# Antibody Fv edits against a carrier domain-containing protein from Inquilinus limosus

Target: MSMSTPTKEQIQATAGGLLANLLGVEAKDIDPHASLFGGGFNSILAVQLAAQLTETLGFDVRPDVVLRSDSLDGLSAALAAQA

Starting Fv, numbered sequentially along each chain: VH: EVQLQESGPSLVKPSQTLSLTCSVTGDSVTSDYWSWIRKFPGNKLEYMGYISPTGSTSYHPSLKSRISITRDTSKNQYYLQLNSVTTEDTATYYCASEGEYVWGAGTTVTVSS VL: DIVLTQSPATLSVTPGDSVSLSCRASQSISILLHWYQQKSHESPRLLIKYASKLESGIPSRFSGSGSGTDFTLSINSVETEDFGMYFCQQVVKDPYTFGGGTKLEIK

Here is the predicted structure of the unmutated complex.
Amino acid sequence: MSMSTPTKEQIQATAGGLLANLLGVEAKDIDPHASLFGGGFNSILAVQLAAQLTETLGFDVRPDVVLRSDSLDGLSAALAAQA
Amino acid sequence: EVQLQESGPSLVKPSQTLSLTCSVTGDSVTSDYWSWIRKFPGNKLEYMGYISPTGSTSYHPSLKSRISITRDTSKNQYYLQLNSVTTEDTATYYCASEGEYVWGAGTTVTVSS
Amino acid sequence: DIVLTQSPATLSVTPGDSVSLSCRASQSISILLHWYQQKSHESPRLLIKYASKLESGIPSRFSGSGSGTDFTLSINSVETEDFGMYFCQQVVKDPYTFGGGTKLEIK
Repeated sequence: MSMSTPTKEQIQATAGGLLANLLGVEAKDIDPHASLFGGGFNSILAVQLAAQLTETLGFDVRPDVVLRSDSLDGLSAALAAQA
Repeated sequence: EVQLQESGPSLVKPSQTLSLTCSVTGDSVTSDYWSWIRKFPGNKLEYMGYISPTGSTSYHPSLKSRISITRDTSKNQYYLQLNSVTTEDTATYYCASEGEYVWGAGTTVTVSS
Repeated sequence: DIVLTQSPATLSVTPGDSVSLSCRASQSISILLHWYQQKSHESPRLLIKYASKLESGIPSRFSGSGSGTDFTLSINSVETEDFGMYFCQQVVKDPYTFGGGTKLEIK
């Protein structure tokens, strides 16, 4: 099993897909630089996204990291730096 | 096991800058969110701000005009600077790892003329 | 800022009693609340994260419950080493805030 460190780009693709599903939109419609919190995203969804990211990426993703991220791009950068 | 240790002066005069160092061992200063938290006389805790894994910062709004949190990755340290202190800044100052929930032992700073 | 109100301010008990400490948030914080213990001359120690997840190494007599705005820390059969200060912390929105604390003291 390869547990190689995911790149920011791999994290962003994964997180974008999960976020789109949680928001009920298409992944292509998520601007990675737009504010996460302007489109119905809230703390309940942040907990859910963090749990799904943890399961999918195989490392602990905390809800507080999600909540502090201004955008999908920022979230992906923060998670990549922690890896 | 991550460990954190605060260092700096215990006495600072009003209007001066308070400068503290947090030395981090057991983890990289780029691998977590690192915060400064202070406890006033009377046991009130105040979250002062943090530095993120990417080096970005966030500060308590009441401190934003006079606080700075920085890091030195080569020394594995991060720093607090608090400008223009008054006696109301007298507190025990803690650095903390947000991912490991570990706090330093704390350093008591008195602001007095 | 999200205000956390802890009650009671002081709780005097005899070892062996079971107790509950309250933390109430000024707005919903989901489960994004941590509980810390601070004994005299020590740094804070995490007990419970995310309202109900017991931290590794913390005795099972500690438990947490609640979501939204009302949270409880319970200690089943208080031991002498449990006396000290207890703080809740919200981690939903910067600046993170702490409750005013509950002092658990011997009766």

All structures and binding effects described here were computed, and none was measured in an experiment.

## VL Tyr50Ile and Tyr96Val

Changing VL tyrosine 50 to isoleucine and VL tyrosine 96 to valine was predicted to diminish binding. VL Tyr50, in CDR-L2, had rested against target Pro63 and hydrogen-bonded to target Asp64. VL Tyr96, in CDR-L3, had both lain against and hydrogen-bonded to target Arg68. The variant adopted a different pose, with the isoleucine against target Leu67 and the valine making no lasting contact. Neither aliphatic side chain can replace a tyrosine's hydrogen bond. The starting design remained the template, the best design so far and the basis for further edits.

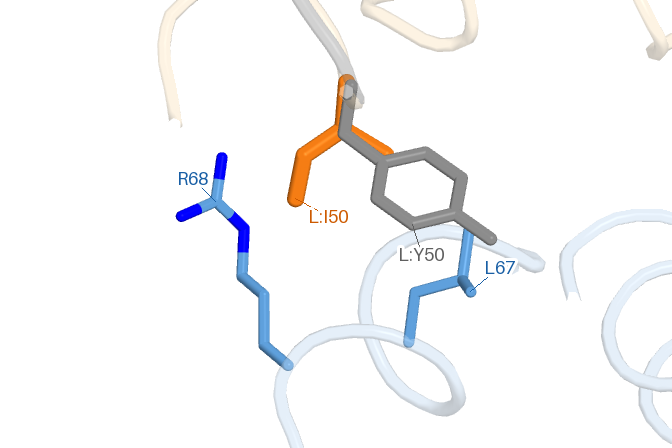
VL Tyr50Ile near target Leu67 and Arg68, with the old binder laid onto the new pose, the old side chain gray, the new one orange and target residues blue. Throughout, dashed lines are the polar contacts of just the one model drawn; the description keeps to bonds found in a majority of the models.

## VH Tyr50Gln and Thr54Asn, VL Leu32Tyr

The calculation strongly disfavored the combination of VH tyrosine 50 to glutamine, VH threonine 54 to asparagine and VL leucine 32 to tyrosine. In CDR-H2, VH Tyr50 had leaned on target Arg68 and VH Thr54 on target Ala77, while VL Leu32 in CDR-L1 had met target Pro63. The variant could not be placed reliably. Losing a ring beside the arginine or crowding the proline could each have contributed.

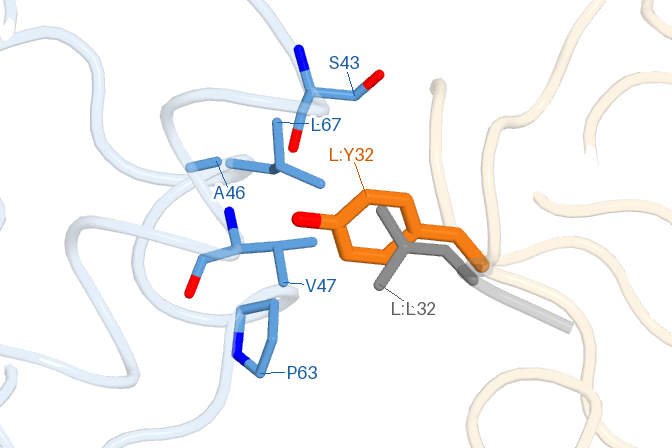
VL Leu32Tyr overlaid on the template's pose near target Ser43, Val47, Pro63 and Leu67.

## VH Tyr101Ser

On its own, VH tyrosine 101 to serine was predicted to be very harmful. This CDR-H3 tyrosine had only grazed target Arg62, yet without it no dependable binding pose emerged. So faint a contact did not explain the loss. The ring may instead have supported the loop or the pairing of VH with VL.

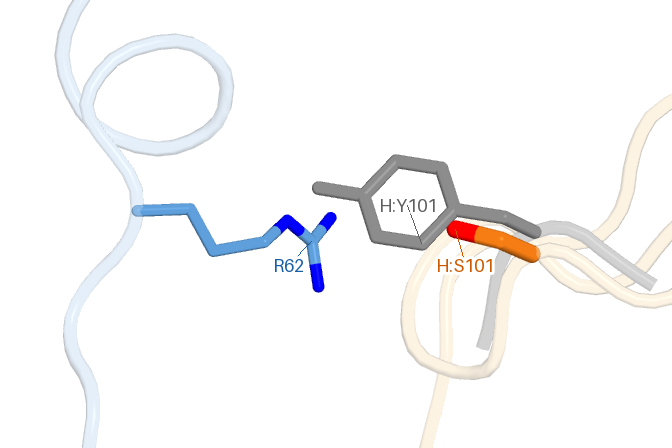
VH Tyr101Ser overlaid on the template's pose beside target Arg62.

## VL Tyr96Leu

The single edit of VL tyrosine 96 to leucine was expected to reduce affinity sharply. The leucine only brushed target Arg68, where the tyrosine had supplied close contact and a hydrogen bond. An arginine's flat guanidinium group suits aromatic neighbors and oxygen acceptors, so hydrophobic bulk alone was probably a poor substitute.

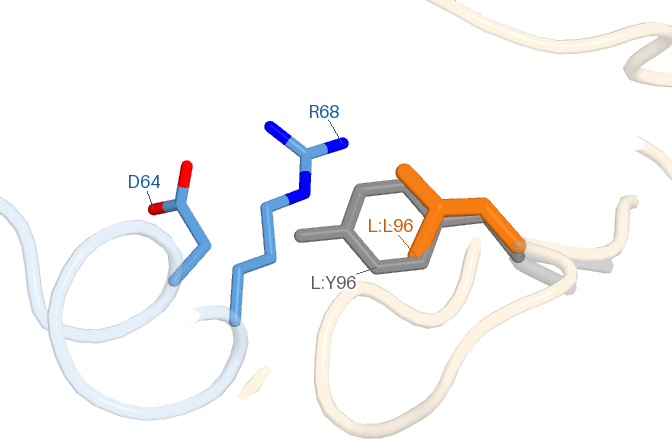
VL Tyr96Leu with target Asp64 and Arg68.

## VL Val91Ile

Changing VL valine 91 to isoleucine was predicted to boost binding. The valine, in CDR-L3, had been at the edge of contact with target Asp64 and Leu67, whereas the isoleucine sat firmly against Asp64. Its extra carbon probably filled a small gap while preserving valine's branched shape. This variant became the template.

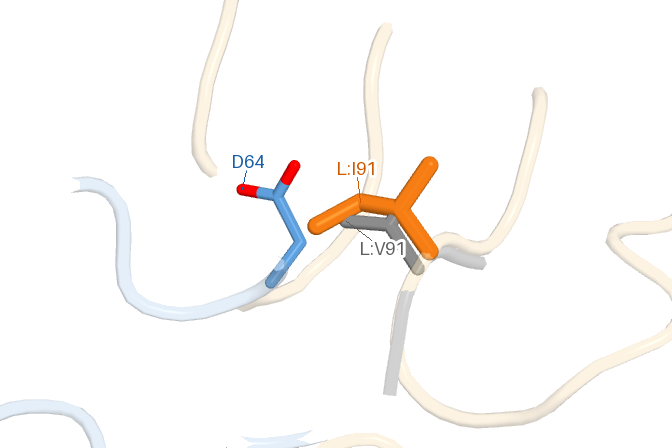
VL Val91Ile beside target Asp64.

## VH Ser31Gly, Tyr33Asn and Tyr50Asp

A variant with VH serine 31 to glycine, VH tyrosine 33 to asparagine and VH tyrosine 50 to aspartate was far inferior by the score. In CDR-H1, VH Ser31 had lightly touched target Ala81 and Gln82, and VH Tyr33 had covered target Val65 and Arg68. With VH Tyr50 also replaced, two rings around the arginine were gone, and the pose became uncertain. The new negative charge apparently could not compensate.

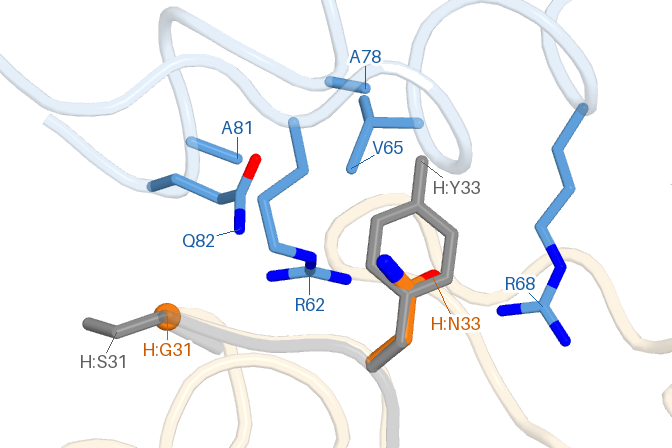
VH Tyr33Asn and Ser31Gly overlaid on the template's pose near target Val65, Arg68, Ala81 and Gln82.

## VH Ser31Asn and VL Tyr96Leu

Pairing VH serine 31 to asparagine with VL tyrosine 96 to leucine was heavily disfavored by the calculation. No trustworthy complex was obtained. The serine's contacts had been marginal, while the tyrosine had held target Arg68. Because the leucine had already fared badly alone, it was the likely cause, and little could be learned about the asparagine.

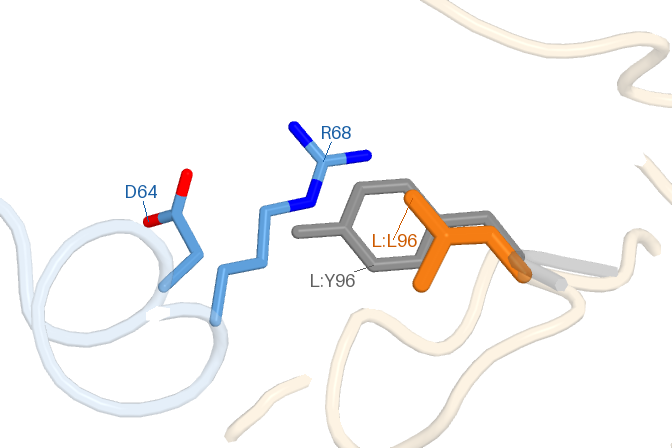
VL Tyr96Leu overlaid on the template's pose with target Asp64 and Arg68.

## VL Ser30Leu and Val92Ile

Together, VL serine 30 to leucine and VL valine 92 to isoleucine were expected to enhance affinity. In CDR-L1, the serine had just reached target Ser43, but the leucine settled against both Ser43 and Ile44 on a target helix. The new isoleucine in CDR-L3 kept the valine's light touch on target Ser43 and Leu67, and the unchanged VL Leu32 gained contact with Leu67. Burying more nonpolar surface was a plausible explanation, though neither edit was tested alone. Both entered the template.

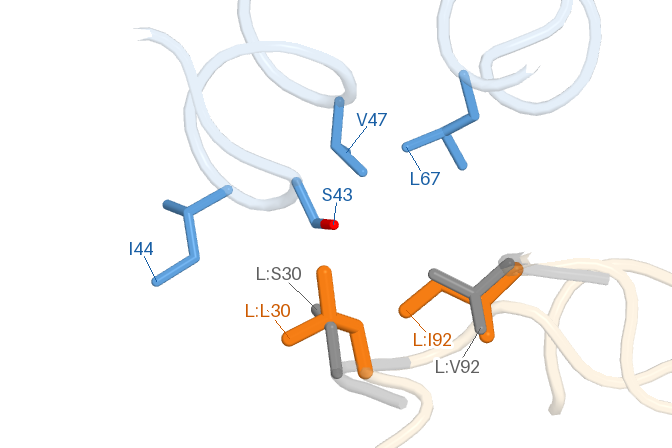
VL Ser30Leu and Val92Ile with target Ser43, Ile44, Val47 and Leu67.

## VH Tyr50Trp and Pro53Gly

Changing VH tyrosine 50 to tryptophan and VH proline 53 to glycine was predicted to diminish binding greatly. The tyrosine had flanked target Arg68, and the proline had skimmed target Ala78, Ala81 and Gln82. The variant's placement was unreliable despite the retained aromatic character. Tryptophan may have been too large, or glycine may have loosened CDR-H2.

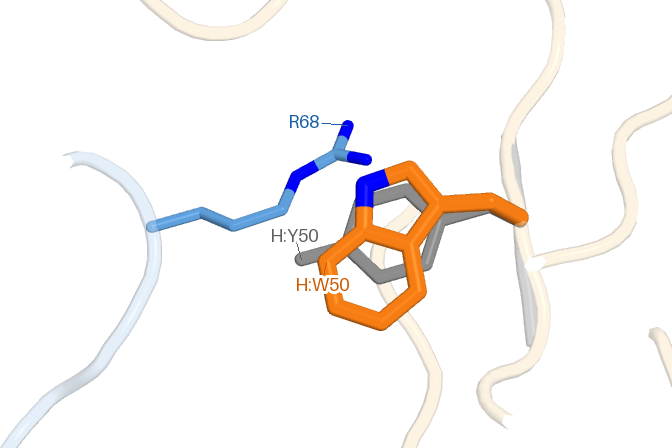
VH Tyr50Trp overlaid on the template's pose beside target Arg68.

## VH Tyr50Glu and Gly99Asp

The score rated VH tyrosine 50 to glutamate with VH glycine 99 to aspartate as much inferior. These positions had lain against target Arg68 and close to target Arg62, respectively, so acids might have seemed suitable. Yet no convincing pose resulted. Charge may not have replaced the ring's broad surface, and the CDR-H3 glycine may have left no room for a side chain.

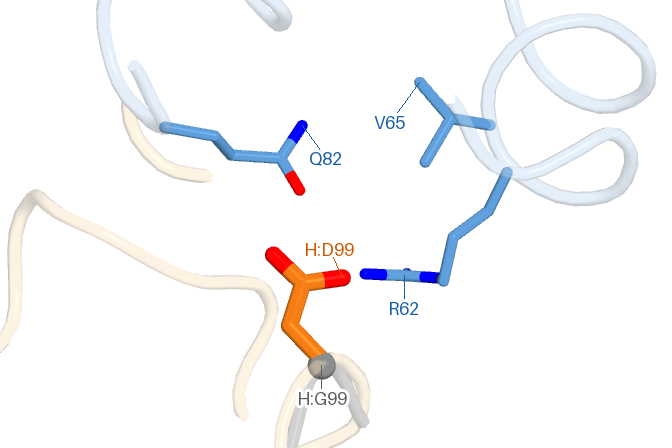
VH Gly99Asp overlaid on the template's pose near target Arg62, Val65 and Gln82.

## VL Leu30Thr and Tyr96Ser

Introducing VL leucine 30 to threonine and VL tyrosine 96 to serine was predicted to be severely harmful. The leucine had covered target Ser43 and Ile44, and the tyrosine had engaged target Arg68. The model could not settle on a complex. Serine keeps a hydroxyl, but probably held it too far from the arginine, while threonine offered less nonpolar surface than leucine.

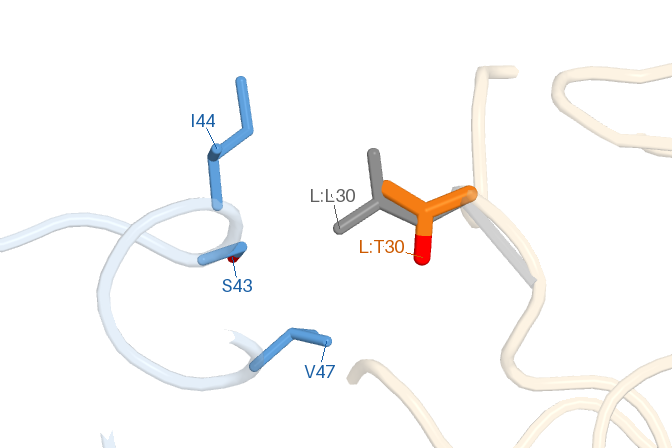
VL Leu30Thr overlaid on the template's pose near target Ser43, Ile44 and Val47.

## VL Ile91Tyr, Asp94Tyr and Tyr96Glu

Three CDR-L3 edits, VL isoleucine 91 to tyrosine, VL aspartate 94 to tyrosine and VL tyrosine 96 to glutamate, were together strongly disfavored by the calculation. The isoleucine had fitted against target Asp64, and the aspartate had formed a salt bridge to target Arg68 alongside VL Tyr96. The loop still offered an acid and a ring, but the pose was doubtful, suggesting that their exact placement mattered or that the tyrosine at VL 91 was too bulky.

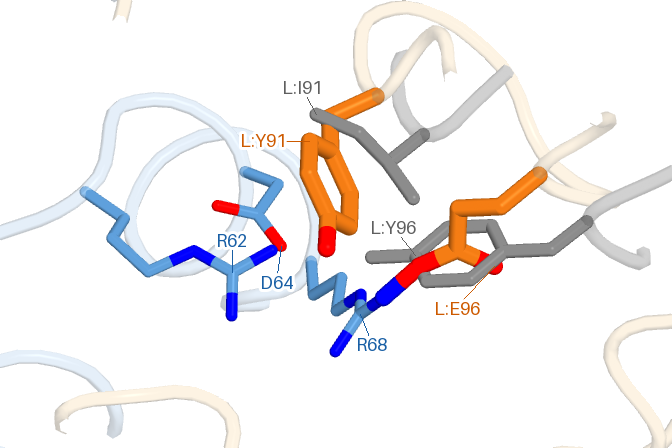
VL Ile91Tyr and Tyr96Glu with target Arg62, Asp64 and Arg68.

## VH Tyr101Phe and VL Asp94Asn

Combining VH tyrosine 101 to phenylalanine with VL aspartate 94 to asparagine was expected to reduce affinity. Neither new residue held a persistent contact, so the faint touch on target Arg62 and the salt bridge to target Arg68 vanished. Hydrogen bonds to Arg68 from VL Tyr96 and framework VH Tyr47 also disappeared, as did the contact between VL Leu32 and target Leu67. The aspartate's charge may have positioned the arginine for its other partners, although this pair did not isolate that effect.

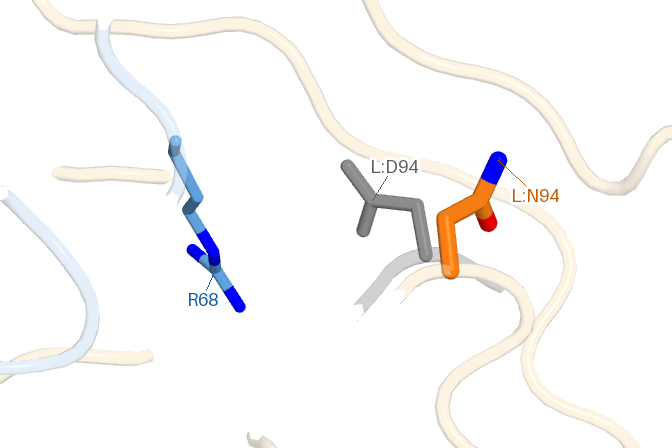
VL Asp94Asn beside target Arg68.

## VH Tyr33Phe and Thr54Asp, VL Leu30Ser

A large drop in affinity was expected from VH tyrosine 33 to phenylalanine, VH threonine 54 to aspartate and VL leucine 30 to serine. In the template, the tyrosine had contacted target Val65, Arg68 and Gln82, the threonine target Ala77, and the leucine target Ser43 and Ile44. The variant lacked a credible pose. Removing a hydroxyl, placing a charge beside alanine and giving up nonpolar contact were all possible costs.

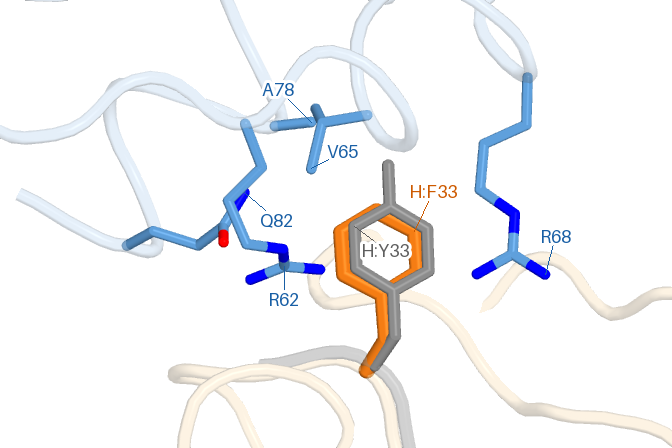
VH Tyr33Phe overlaid on the template's pose near target Val65, Arg68 and Gln82.

## VH Ser56Lys and Glu100Lys, VL Glu55Leu

The variant with VH serine 56 to lysine, VH glutamate 100 to lysine and VL glutamate 55 to leucine was superior by the score. None of the original residues had held a stable target contact. VH Lys56 reached from CDR-H2 to form a salt bridge with target Asp70, in a loop, and a hydrogen bond to the backbone of target Arg68. VH Lys100 in CDR-H3 and VL Leu55 in CDR-L2 made no regular contact. The new bonds offered the clearest explanation, but removing two acids may also have mattered. All three edits joined the template.

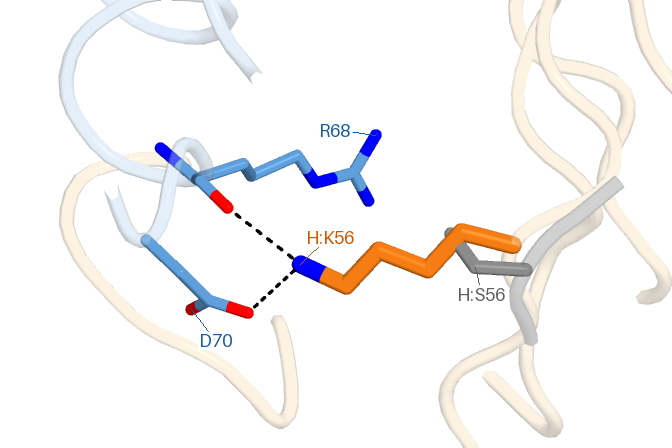
VH Ser56Lys with target Arg68 and Asp70.

## VH Gly99Arg and VL Asp94Arg

Changing VH glycine 99 to arginine and VL aspartate 94 to arginine was predicted to be highly harmful. The glycine had lain just within reach of target Arg62, and the aspartate had paired with target Arg68. No pose could be assigned with confidence. Both edits put positive charge near a target arginine, so repulsion was plausible, as was crowding at the glycine.

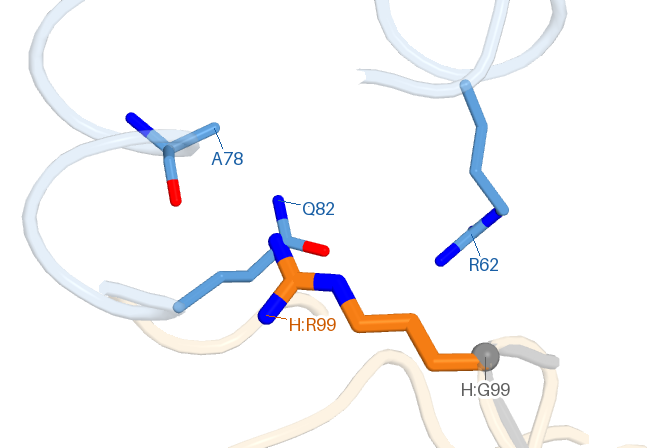
VH Gly99Arg overlaid on the template's pose near target Arg62, Ala78 and Gln82.

## VH Lys56Asp and VL Leu32Gly

The calculation disfavored VH lysine 56 to aspartate with VL leucine 32 to glycine by a wide margin. The lysine had bonded to target Asp70 and the Arg68 backbone, and the leucine had spanned target Pro63 and Leu67. The resulting complex was poorly defined. Aspartate would be expected to repel Asp70 and glycine to leave a gap, though their shares were unknown.

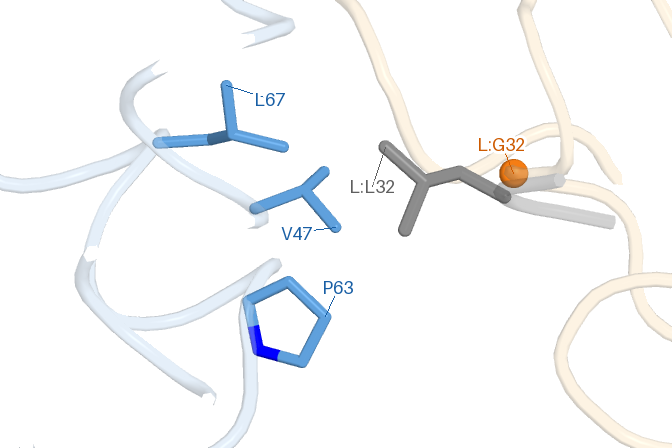
VL Leu32Gly overlaid on the template's pose near target Val47, Pro63 and Leu67.

## The final design

The best design overall carried VH Lys56 and Lys100 with VL Leu30, Leu55, Ile91 and Ile92. It was far superior to the starting Fv by the score, and its interface was predicted with confidence.

Final sequence: VH: EVQLQESGPSLVKPSQTLSLTCSVTGDSVTSDYWSWIRKFPGNKLEYMGYISPTGKTSYHPSLKSRISITRDTSKNQYYLQLNSVTTEDTATYYCASEGKYVWGAGTTVTVSS VL: DIVLTQSPATLSVTPGDSVSLSCRASQSILILLHWYQQKSHESPRLLIKYASKLLSGIPSRFSGSGSGTDFTLSINSVETEDFGMYFCQQIIKDPYTFGGGTKLEIK

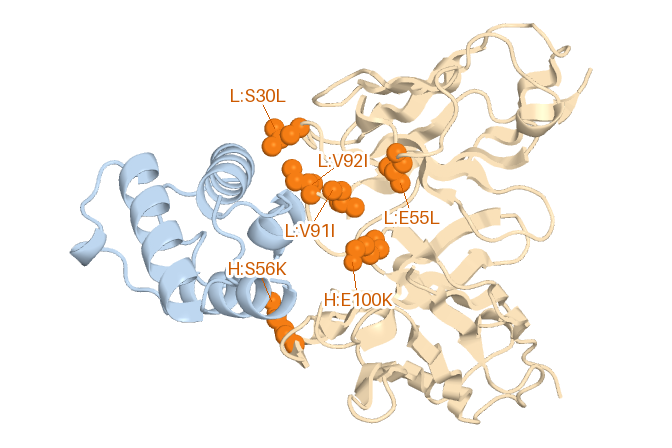
The final complex, with the target pale blue, the binder pale orange and side chains that differ from the start as orange spheres.

## What the predictions favored

The modelled interface centered on target Arg68. The predictions favored surrounding it with tyrosines at VH 33, 47 and 50 and VL 96, with an aspartate at VL 94 to balance its charge. The evidence was most direct for VL Tyr96, since the other positions were edited only in combination or, for VH Tyr47, not at all. A long, positive side chain at VH 56 suited neighboring target Asp70.

Along the target's helices, the predictions favored aliphatic side chains: VL Leu30 against target Ser43 and Ile44, VL Leu32 against Pro63 and Leu67, VL Ile91 against Asp64, and VL Ile92 against Ser43 and Leu67. VL Tyr50 added a ring at target Pro63 and a hydrogen bond to Asp64, while VH Pro53 and Thr54 met target Gln82 and Ala77.

The calculations argued against variants that replaced the tyrosines around target Arg68, removed the acid at VL 94, shrank VL Leu30 or Leu32, or put a charged side chain at VH Gly99. They also disfavored serine in place of VH Tyr101, a caution against treating a residue with little target contact as free to change.